# Substitutions in a nanobody against a Sphingobium DUF3168 protein

The surface covered by this nanobody consisted of a helix, the loop leading into it and parts of the neighbouring strands on a DUF3168 domain-containing protein from Sphingobium.

Target sequence: MSAEVTVRAAAIAALREDTVLMDGLNGLFDGQPVRASVPYAVVGECLASDWGGKGLDGRELRLSISLHDAGETPGRLAMLLGRIEPVVQAADGGEGWRIVGVRLIRSRLVKARDRDGWQAVVDYRLRVVREG

Starting nanobody sequence: QVQLVETGGGLVQPGGSLRLSCTASGFTVRDNFMNWVRQAPGKGLEWLSDIVPYTDFTLYADSVKGRFTISRDNAKNTLYLQMNSLQPDDTAVYFCAKTKVTKESNRYDYWGQGTQVTVSS

The two are predicted to dock like this:
Amino acid sequence: MSAEVTVRAAAIAALREDTVLMDGLNGLFDGQPVRASVPYAVVGECLASDWGGKGLDGRELRLSISLHDAGETPGRLAMLLGRIEPVVQAADGGEGWRIVGVRLIRSRLVKARDRDGWQAVVDYRLRVVREG
Amino acid sequence: QVQLVETGGGLVQPGGSLRLSCTASGFTVRDNFMNWVRQAPGKGLEWLSDIVPYTDFTLYADSVKGRFTISRDNAKNTLYLQMNSLQPDDTAVYFCAKTKVTKESNRYDYWGQGTQVTVSS
Repeated sequence: MSAEVTVRAAAIAALREDTVLMDGLNGLFDGQPVRASVPYAVVGECLASDWGGKGLDGRELRLSISLHDAGETPGRLAMLLGRIEPVVQAADGGEGWRIVGVRLIRSRLVKARDRDGWQAVVDYRLRVVREG
Repeated sequence: QVQLVETGGGLVQPGGSLRLSCTASGFTVRDNFMNWVRQAPGKGLEWLSDIVPYTDFTLYADSVKGRFTISRDNAKNTLYLQMNSLQPDDTAVYFCAKTKVTKESNRYDYWGQGTQVTVSS
């Protein structure tokens, strides 16, 4: 199975197993939900490219995670972002892949249109190697 | 009794810097979500920055990202906002505020009287 599918699924599993994170969320979704109660998280695209060379069968992945909330402040998103980071850093790559590097590439805070919402988006770069 | 006292405001020229302080009593700054917010003349409240308890994770509004830095000193129970590259549209009353965060609520429950920052030639 491709790295982006396997590693993305493993990241979702790791996030769902973290009780601190899940106690702070009304849901963590695999792709954009039709309806959800804030605060919630969405695991988005996972894009892959070849990485390594020299007999190393590796991939570089970009994994996007978004958080959605409402209220007077994005403070709850700040807490959730702080919890997502260590979970992603410690994630296993799943069957046949090993994560050898995790880096936060970008984070941004966006105010939703019509004023009531906050959205945070984080992009991680994962470097993985086939473990066979 | 909860109290937040902001200090450090004043008049500064464009491009200048100020450091705001917020001393808390009645609760522990380290253990709570602490924010800086501001209110410019005739405008609503604008959230600027947040610091997460225990992890030192921080968030910034786009309008101040790269120019402002939130921090805290646990020994002094004090929150700071270092403001660099100040511009006239940063003119406002600045407040520190405590967020009450639960699954049902994400709003300020306490803030101070504020400190005036004026950026002008």

All structures and effects described here were computed, and none was confirmed by experiment. Residues are numbered sequentially along each chain, without an antibody numbering scheme.

In the starting model, the nanobody's CDR1 and CDR2 loops lay against the target helix from G75 to G82. CDR3 met the target loop around E72 and T73, while framework residues reached the strands. Each variant was compared with the parent sequence, meaning the best design up to that point.

## K103W

K103 in CDR3 hydrogen-bonded to the backbone of target L25, touched N26 and bonded to R76 through its own backbone. In our computational screen, K103W was predicted to weaken binding, and it was dropped. The variant had no reliable pose, but a bulky indole may have been a poor replacement for a flexible, charged side chain.

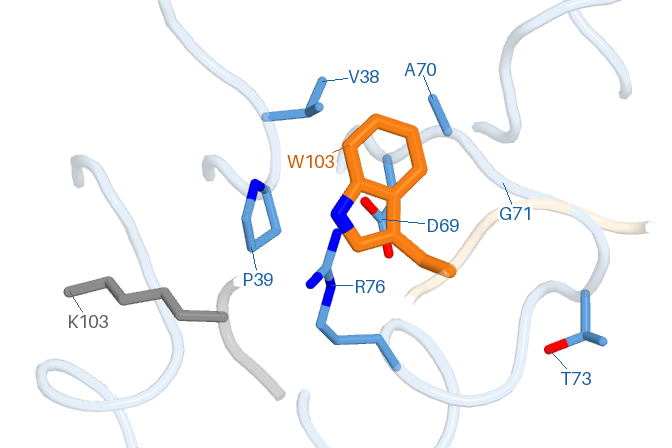
K103W laid onto the parent pose, with the old side chain gray, the new one orange and target residues, including P39, D69 and R76, blue. Only one of the repeated predictions is pictured each time, with dashes for its possible hydrogen bonds; the text follows the consensus of the predictions, so the two can differ.

## Y108E

Y108 in CDR3 rested against target E72 and T73, and its backbone hydrogen-bonded to E72. Our model estimated that Y108E diminished binding, so tyrosine stayed. The new geometry was uncertain, though losing the ring and placing a negative charge beside target E72 could both have been costly.

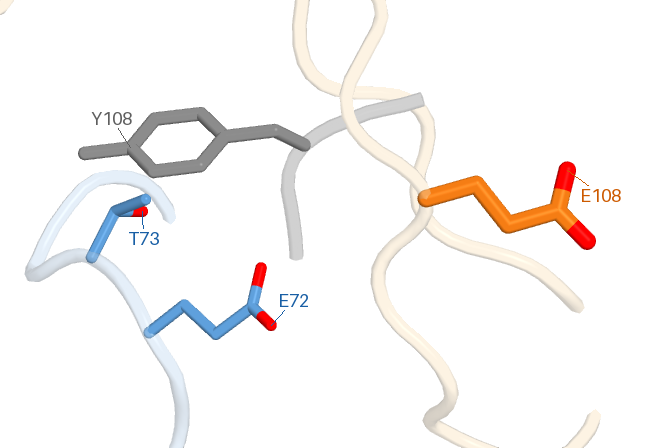
Y108E laid onto the parent pose beside target E72 and T73.

## V52I

V52 in CDR2 touched A78 on the target helix. Note on V52I: predicted binding went up, and this variant became the parent sequence.

Isoleucine kept the contact with target A78 and also reached M79, suggesting that its extra carbon covered more of the helix's nonpolar face. Elsewhere, binder F57 gained contact with target A78, and binder L59 with target P74. Binder K103 lost target N26, and binder N106 lost a hydrogen bond to target D69.

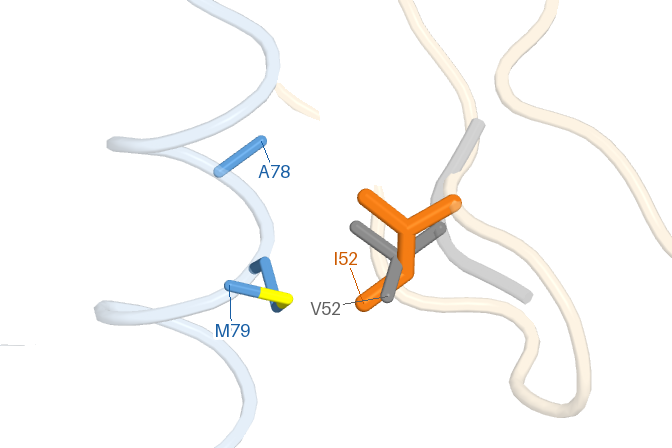
V52I with target A78 and M79.

## L59V

L59 in CDR2 sat against target P74, A78 and L109. In our computational screen, L59V was predicted to weaken binding greatly, and leucine was retained. No dependable pose emerged. Valine is also hydrophobic, but it is shorter and branches closer to the backbone, so it probably could not span this patch between helix and strand.

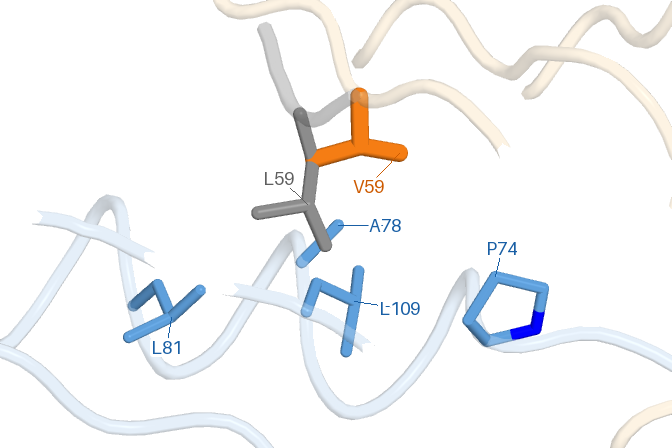
L59V with target P74, A78, L81 and L109.

## T99A/N106V

In CDR3, T99 touched target T73, while N106 hydrogen-bonded to T73 and the backbone of A70 and paired backbones with target E72. Our model estimated that T99A/N106V sharply diminished binding, and the pair was rejected. The nanobody could not be placed with confidence. Valine cannot make asparagine's side-chain hydrogen bonds, which offered one explanation, but this variant alone could not separate the two substitutions.

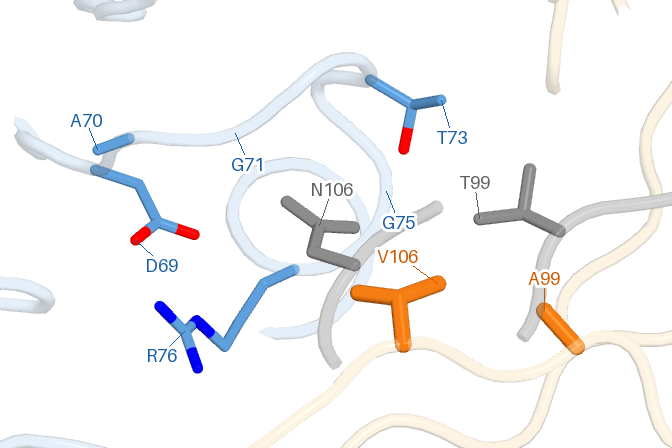
T99A/N106V with target residues including D69, A70, T73 and R76.

## T99A

This variant changed only binder T99, the neighbour of target T73. Note on T99A: modelled binding went up, and the substitution joined V52I in the parent sequence.

Alanine still touched target T73. Binder N106 regained its bond to target D69, while binder L59 lost target P74. A smaller side chain may have let CDR3 settle more comfortably, although the contacts gave no clear cause. The comparison also pointed to N106V as the damaging half of the preceding pair.

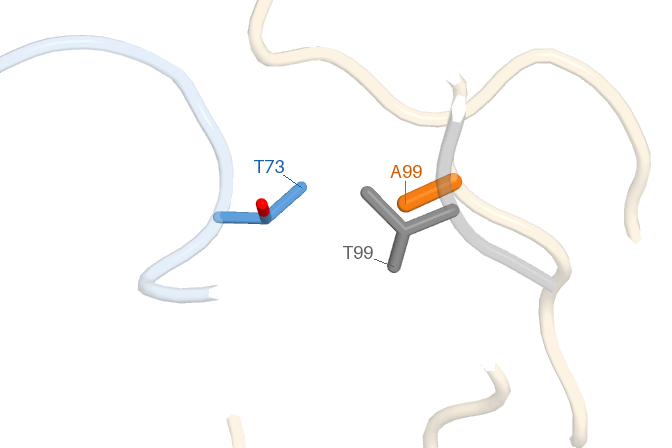
T99A beside target T73.

## N106D

Binder N106 now hydrogen-bonded to target D69, A70, E72 and T73 and leaned on R76. In our computational screen, N106D was predicted to weaken binding severely, so it was discarded. There was no trustworthy pose to inspect. Aspartate has nearly the shape of asparagine, but its charged side chain cannot donate hydrogen bonds and may have been repelled by target D69 and E72.

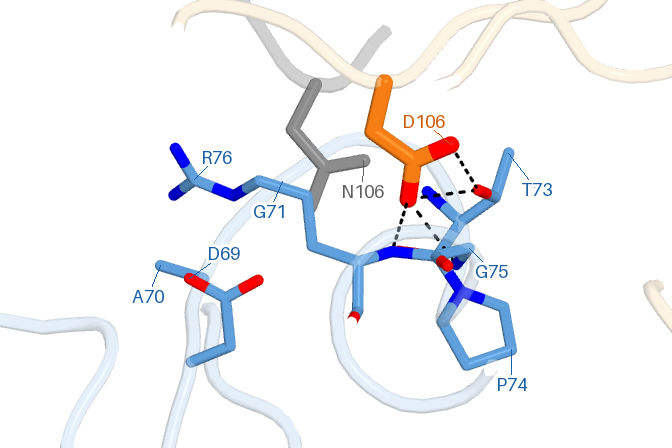
N106D with target residues including D69, A70, T73 and R76.

## K103L/N106W

In the parent, binder K103 bonded to the backbone of target D23 and, through its own backbone, to R76. Binder N106 held its polar network around the target loop. Our model estimated that K103L/N106W greatly diminished binding, and neither substitution was kept. The arrangement of the complex was unresolved. Lost side-chain hydrogen bonds or crowding by tryptophan could have contributed, but neither change was tested alone.

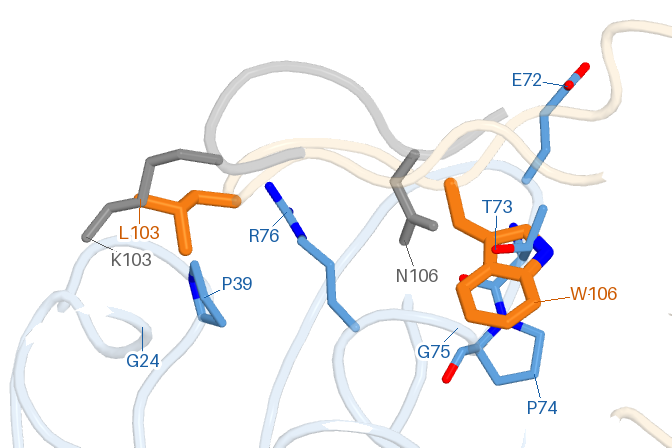
K103L/N106W laid onto the parent pose near target residues including G24, E72, T73 and R76.

## F33I/R107N

F33 in CDR1 covered target G75 and M79, and R107 in CDR3 lay against target E72. Note on F33I/R107N: predicted binding went down steeply, leaving the parent sequence unchanged.

No convincing pose was obtained. Glycine leaves an open spot on a helix that a flat ring can cover well, and arginine complements a nearby glutamate. Losing either feature might have accounted for the decline.

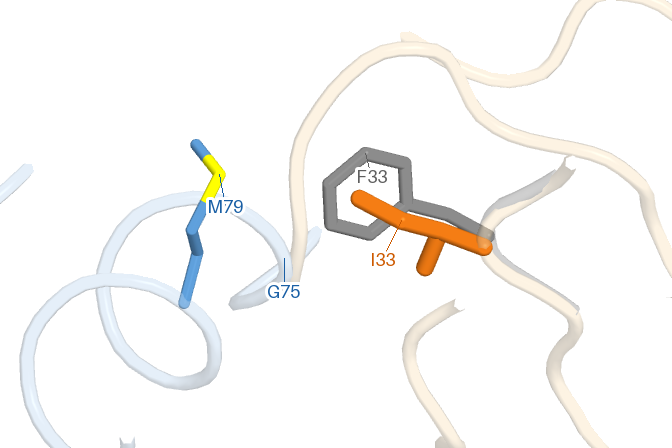
F33I laid onto the parent pose beside target G75 and M79.

## E104L

E104 in CDR3 made no consistent contact with the target. In our computational screen, E104L was predicted to weaken binding substantially, and glutamate stayed. The variant's placement was uncertain, and direct contacts did not explain the result. Glutamate may have helped maintain the shape of CDR3, so a residue without target contacts is not necessarily free to change.

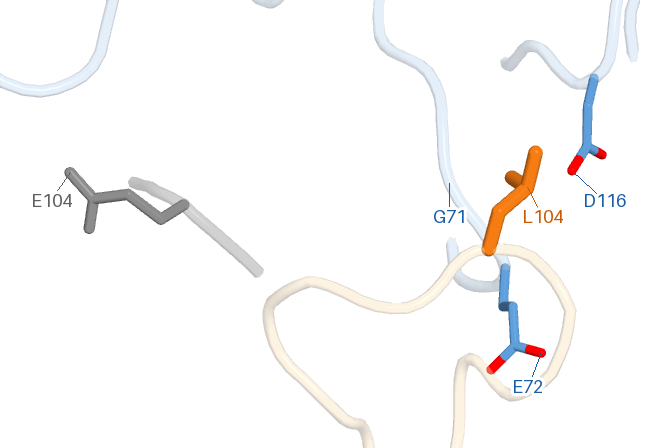
E104L laid onto the parent pose near target G71, E72 and D116.

## F33K/F57V

Both binder phenylalanines lay on the target helix, F33 over G75 and M79, and F57 over A78, L81 and G82. Our model estimated that F33K/F57V strongly diminished binding, and the pair was set aside. It gave no well-defined complex. Removing both rings probably uncovered much of the nonpolar face, while lysine brought a charge to a spot poorly suited to one.

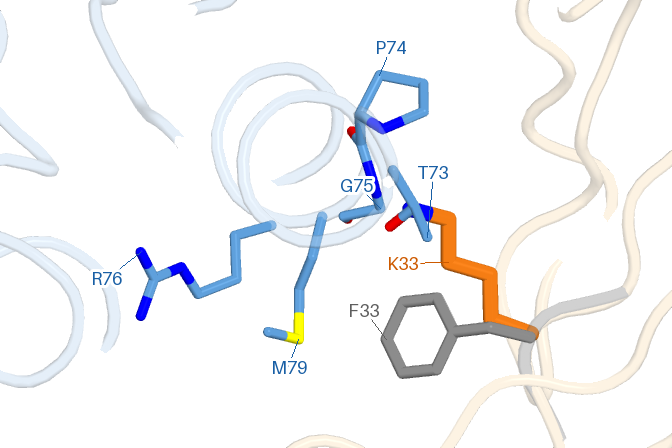
F33K laid onto the parent pose near target residues including G75, R76 and M79.

## F57V

Here only binder F57, which covered target A78, L81 and G82, was replaced. Note on F57V: computed binding went down, so phenylalanine was retained. Valine made no steady contact, apparently being too short to reach the helix. The decline was smaller than for F33K/F57V, suggesting that F33K had done additional harm.

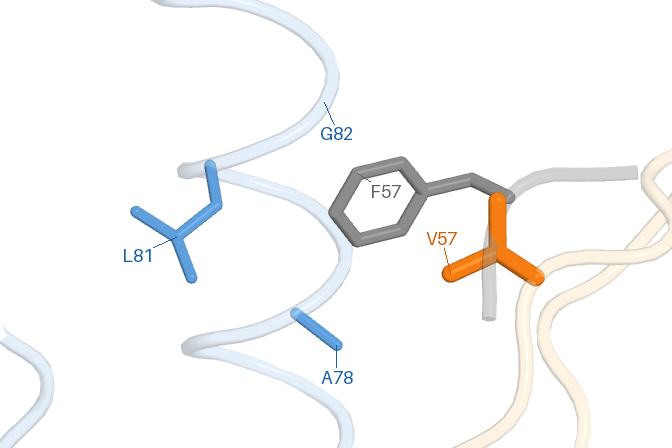
F57V with target A78, L81 and G82.

## D50N/N106V

D50 in CDR2 only grazed target P74, G75 and A78. Binder N106 bonded to target D69, A70, E72 and T73 and touched R76. In our computational screen, D50N/N106V was predicted to strengthen binding, and both substitutions entered the parent sequence.

Binder N50 hydrogen-bonded to the backbone of target P74. Binder V106 kept the backbone pairing with target E72 and nestled against T73 and R76. Binder N35 gained a bond to target T73, while binder A99 and V101 lost contact with target T73 and G75, respectively.

This variant differed from the poorly ranked T99A/N106V variant only by D50N, which therefore accounted for the rescue. The likely reason is that asparagine can donate a hydrogen bond to a backbone carbonyl, whereas charged aspartate cannot. Whether valine then outperformed asparagine at binder position 106 remained unknown, because D50N was never tested with N106 retained.

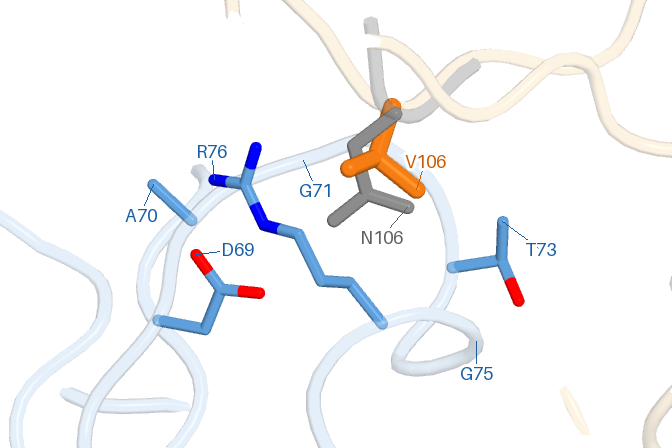
N106V with target residues including D69, T73 and R76.

## Y108H

Binder Y108 still lay against target E72 and T73, with its backbone bonded to E72. Our model estimated that Y108H diminished binding, and it was not carried forward. Histidine preserved those local contacts, but the bond between binder N50 and target P74 disappeared. The smaller, more polar ring may have supported the target loop less well, consistent with the earlier predicted loss for glutamate.

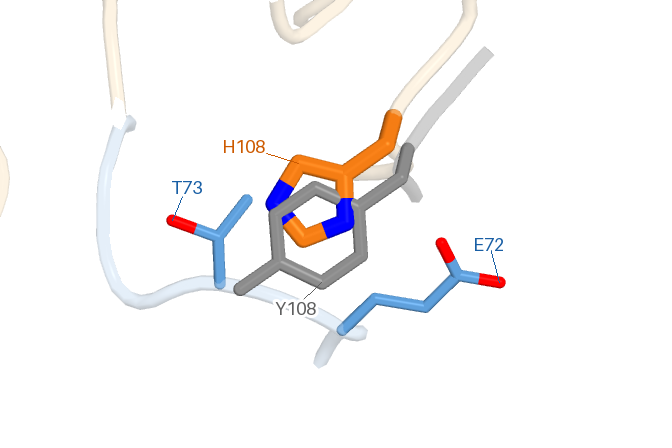
Y108H beside target E72 and T73.

## I52S

Binder I52 touched target A78 and M79. Note on I52S: predicted binding went down sharply, and isoleucine stayed.

The nanobody shifted, with serine touching target G82 and bonding to its backbone. Binder F33 traded target G75 for G82, and binder W47 traded target W118 for T73. Binder N50 gained contact with target A78, while binder N35 lost its bond to target T73. The new hydrogen bond apparently could not repay the lost hydrophobic packing, in keeping with isoleucine's predicted advantage over valine.

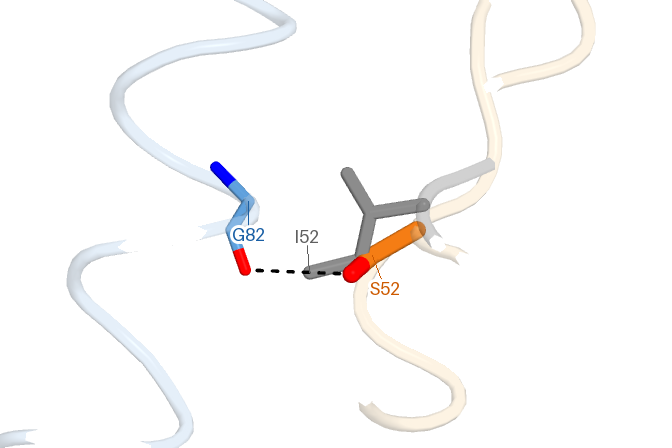
I52S beside target G82, with the parent binder laid onto the new pose.

## The final design

The best design carried D50N/V52I/T99A/N106V. It was predicted to bind far better than the starting nanobody, with moderate confidence in the modelled interface.

Final nanobody sequence: QVQLVETGGGLVQPGGSLRLSCTASGFTVRDNFMNWVRQAPGKGLEWLSNIIPYTDFTLYADSVKGRFTISRDNAKNTLYLQMNSLQPDDTAVYFCAKAKVTKESVRYDYWGQGTQVTVSS

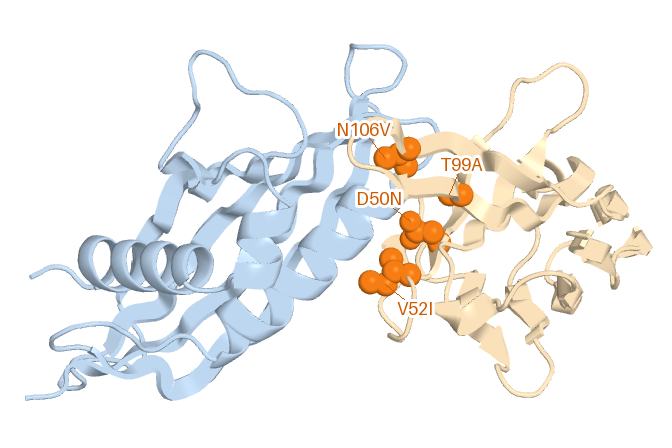
The whole final complex, with the target pale blue, the binder pale orange and side chains that differ from the start as orange spheres.

## What this target wants from a binder

Along the target helix, the predictions favored large hydrophobic side chains: binder F33 over G75 and M79, I52 over A78 and M79, and F57 and L59 around A78 and L81. Framework W47 extended that coverage to target P74, L109 and W118, and binder K65 bonded to the backbone of target S107, although neither was varied.

Around the target loop, they favored a neutral hydrogen-bond donor at binder position 50, a small alanine at 99 and tyrosine at 108. CDR3 held on largely through its backbone, with positions 102 and 103 bonding to target R76, and 106 and 108 to target E72. Binder position 106 depended on context: asparagine was preferred alongside D50, and valine fared well only alongside N50.

The predictions argued against shortening the side chains on the helix, placing acidic residues at binder positions 106 or 108 near target D69 and E72, and exchanging binder K103 or E104 for large hydrophobic residues.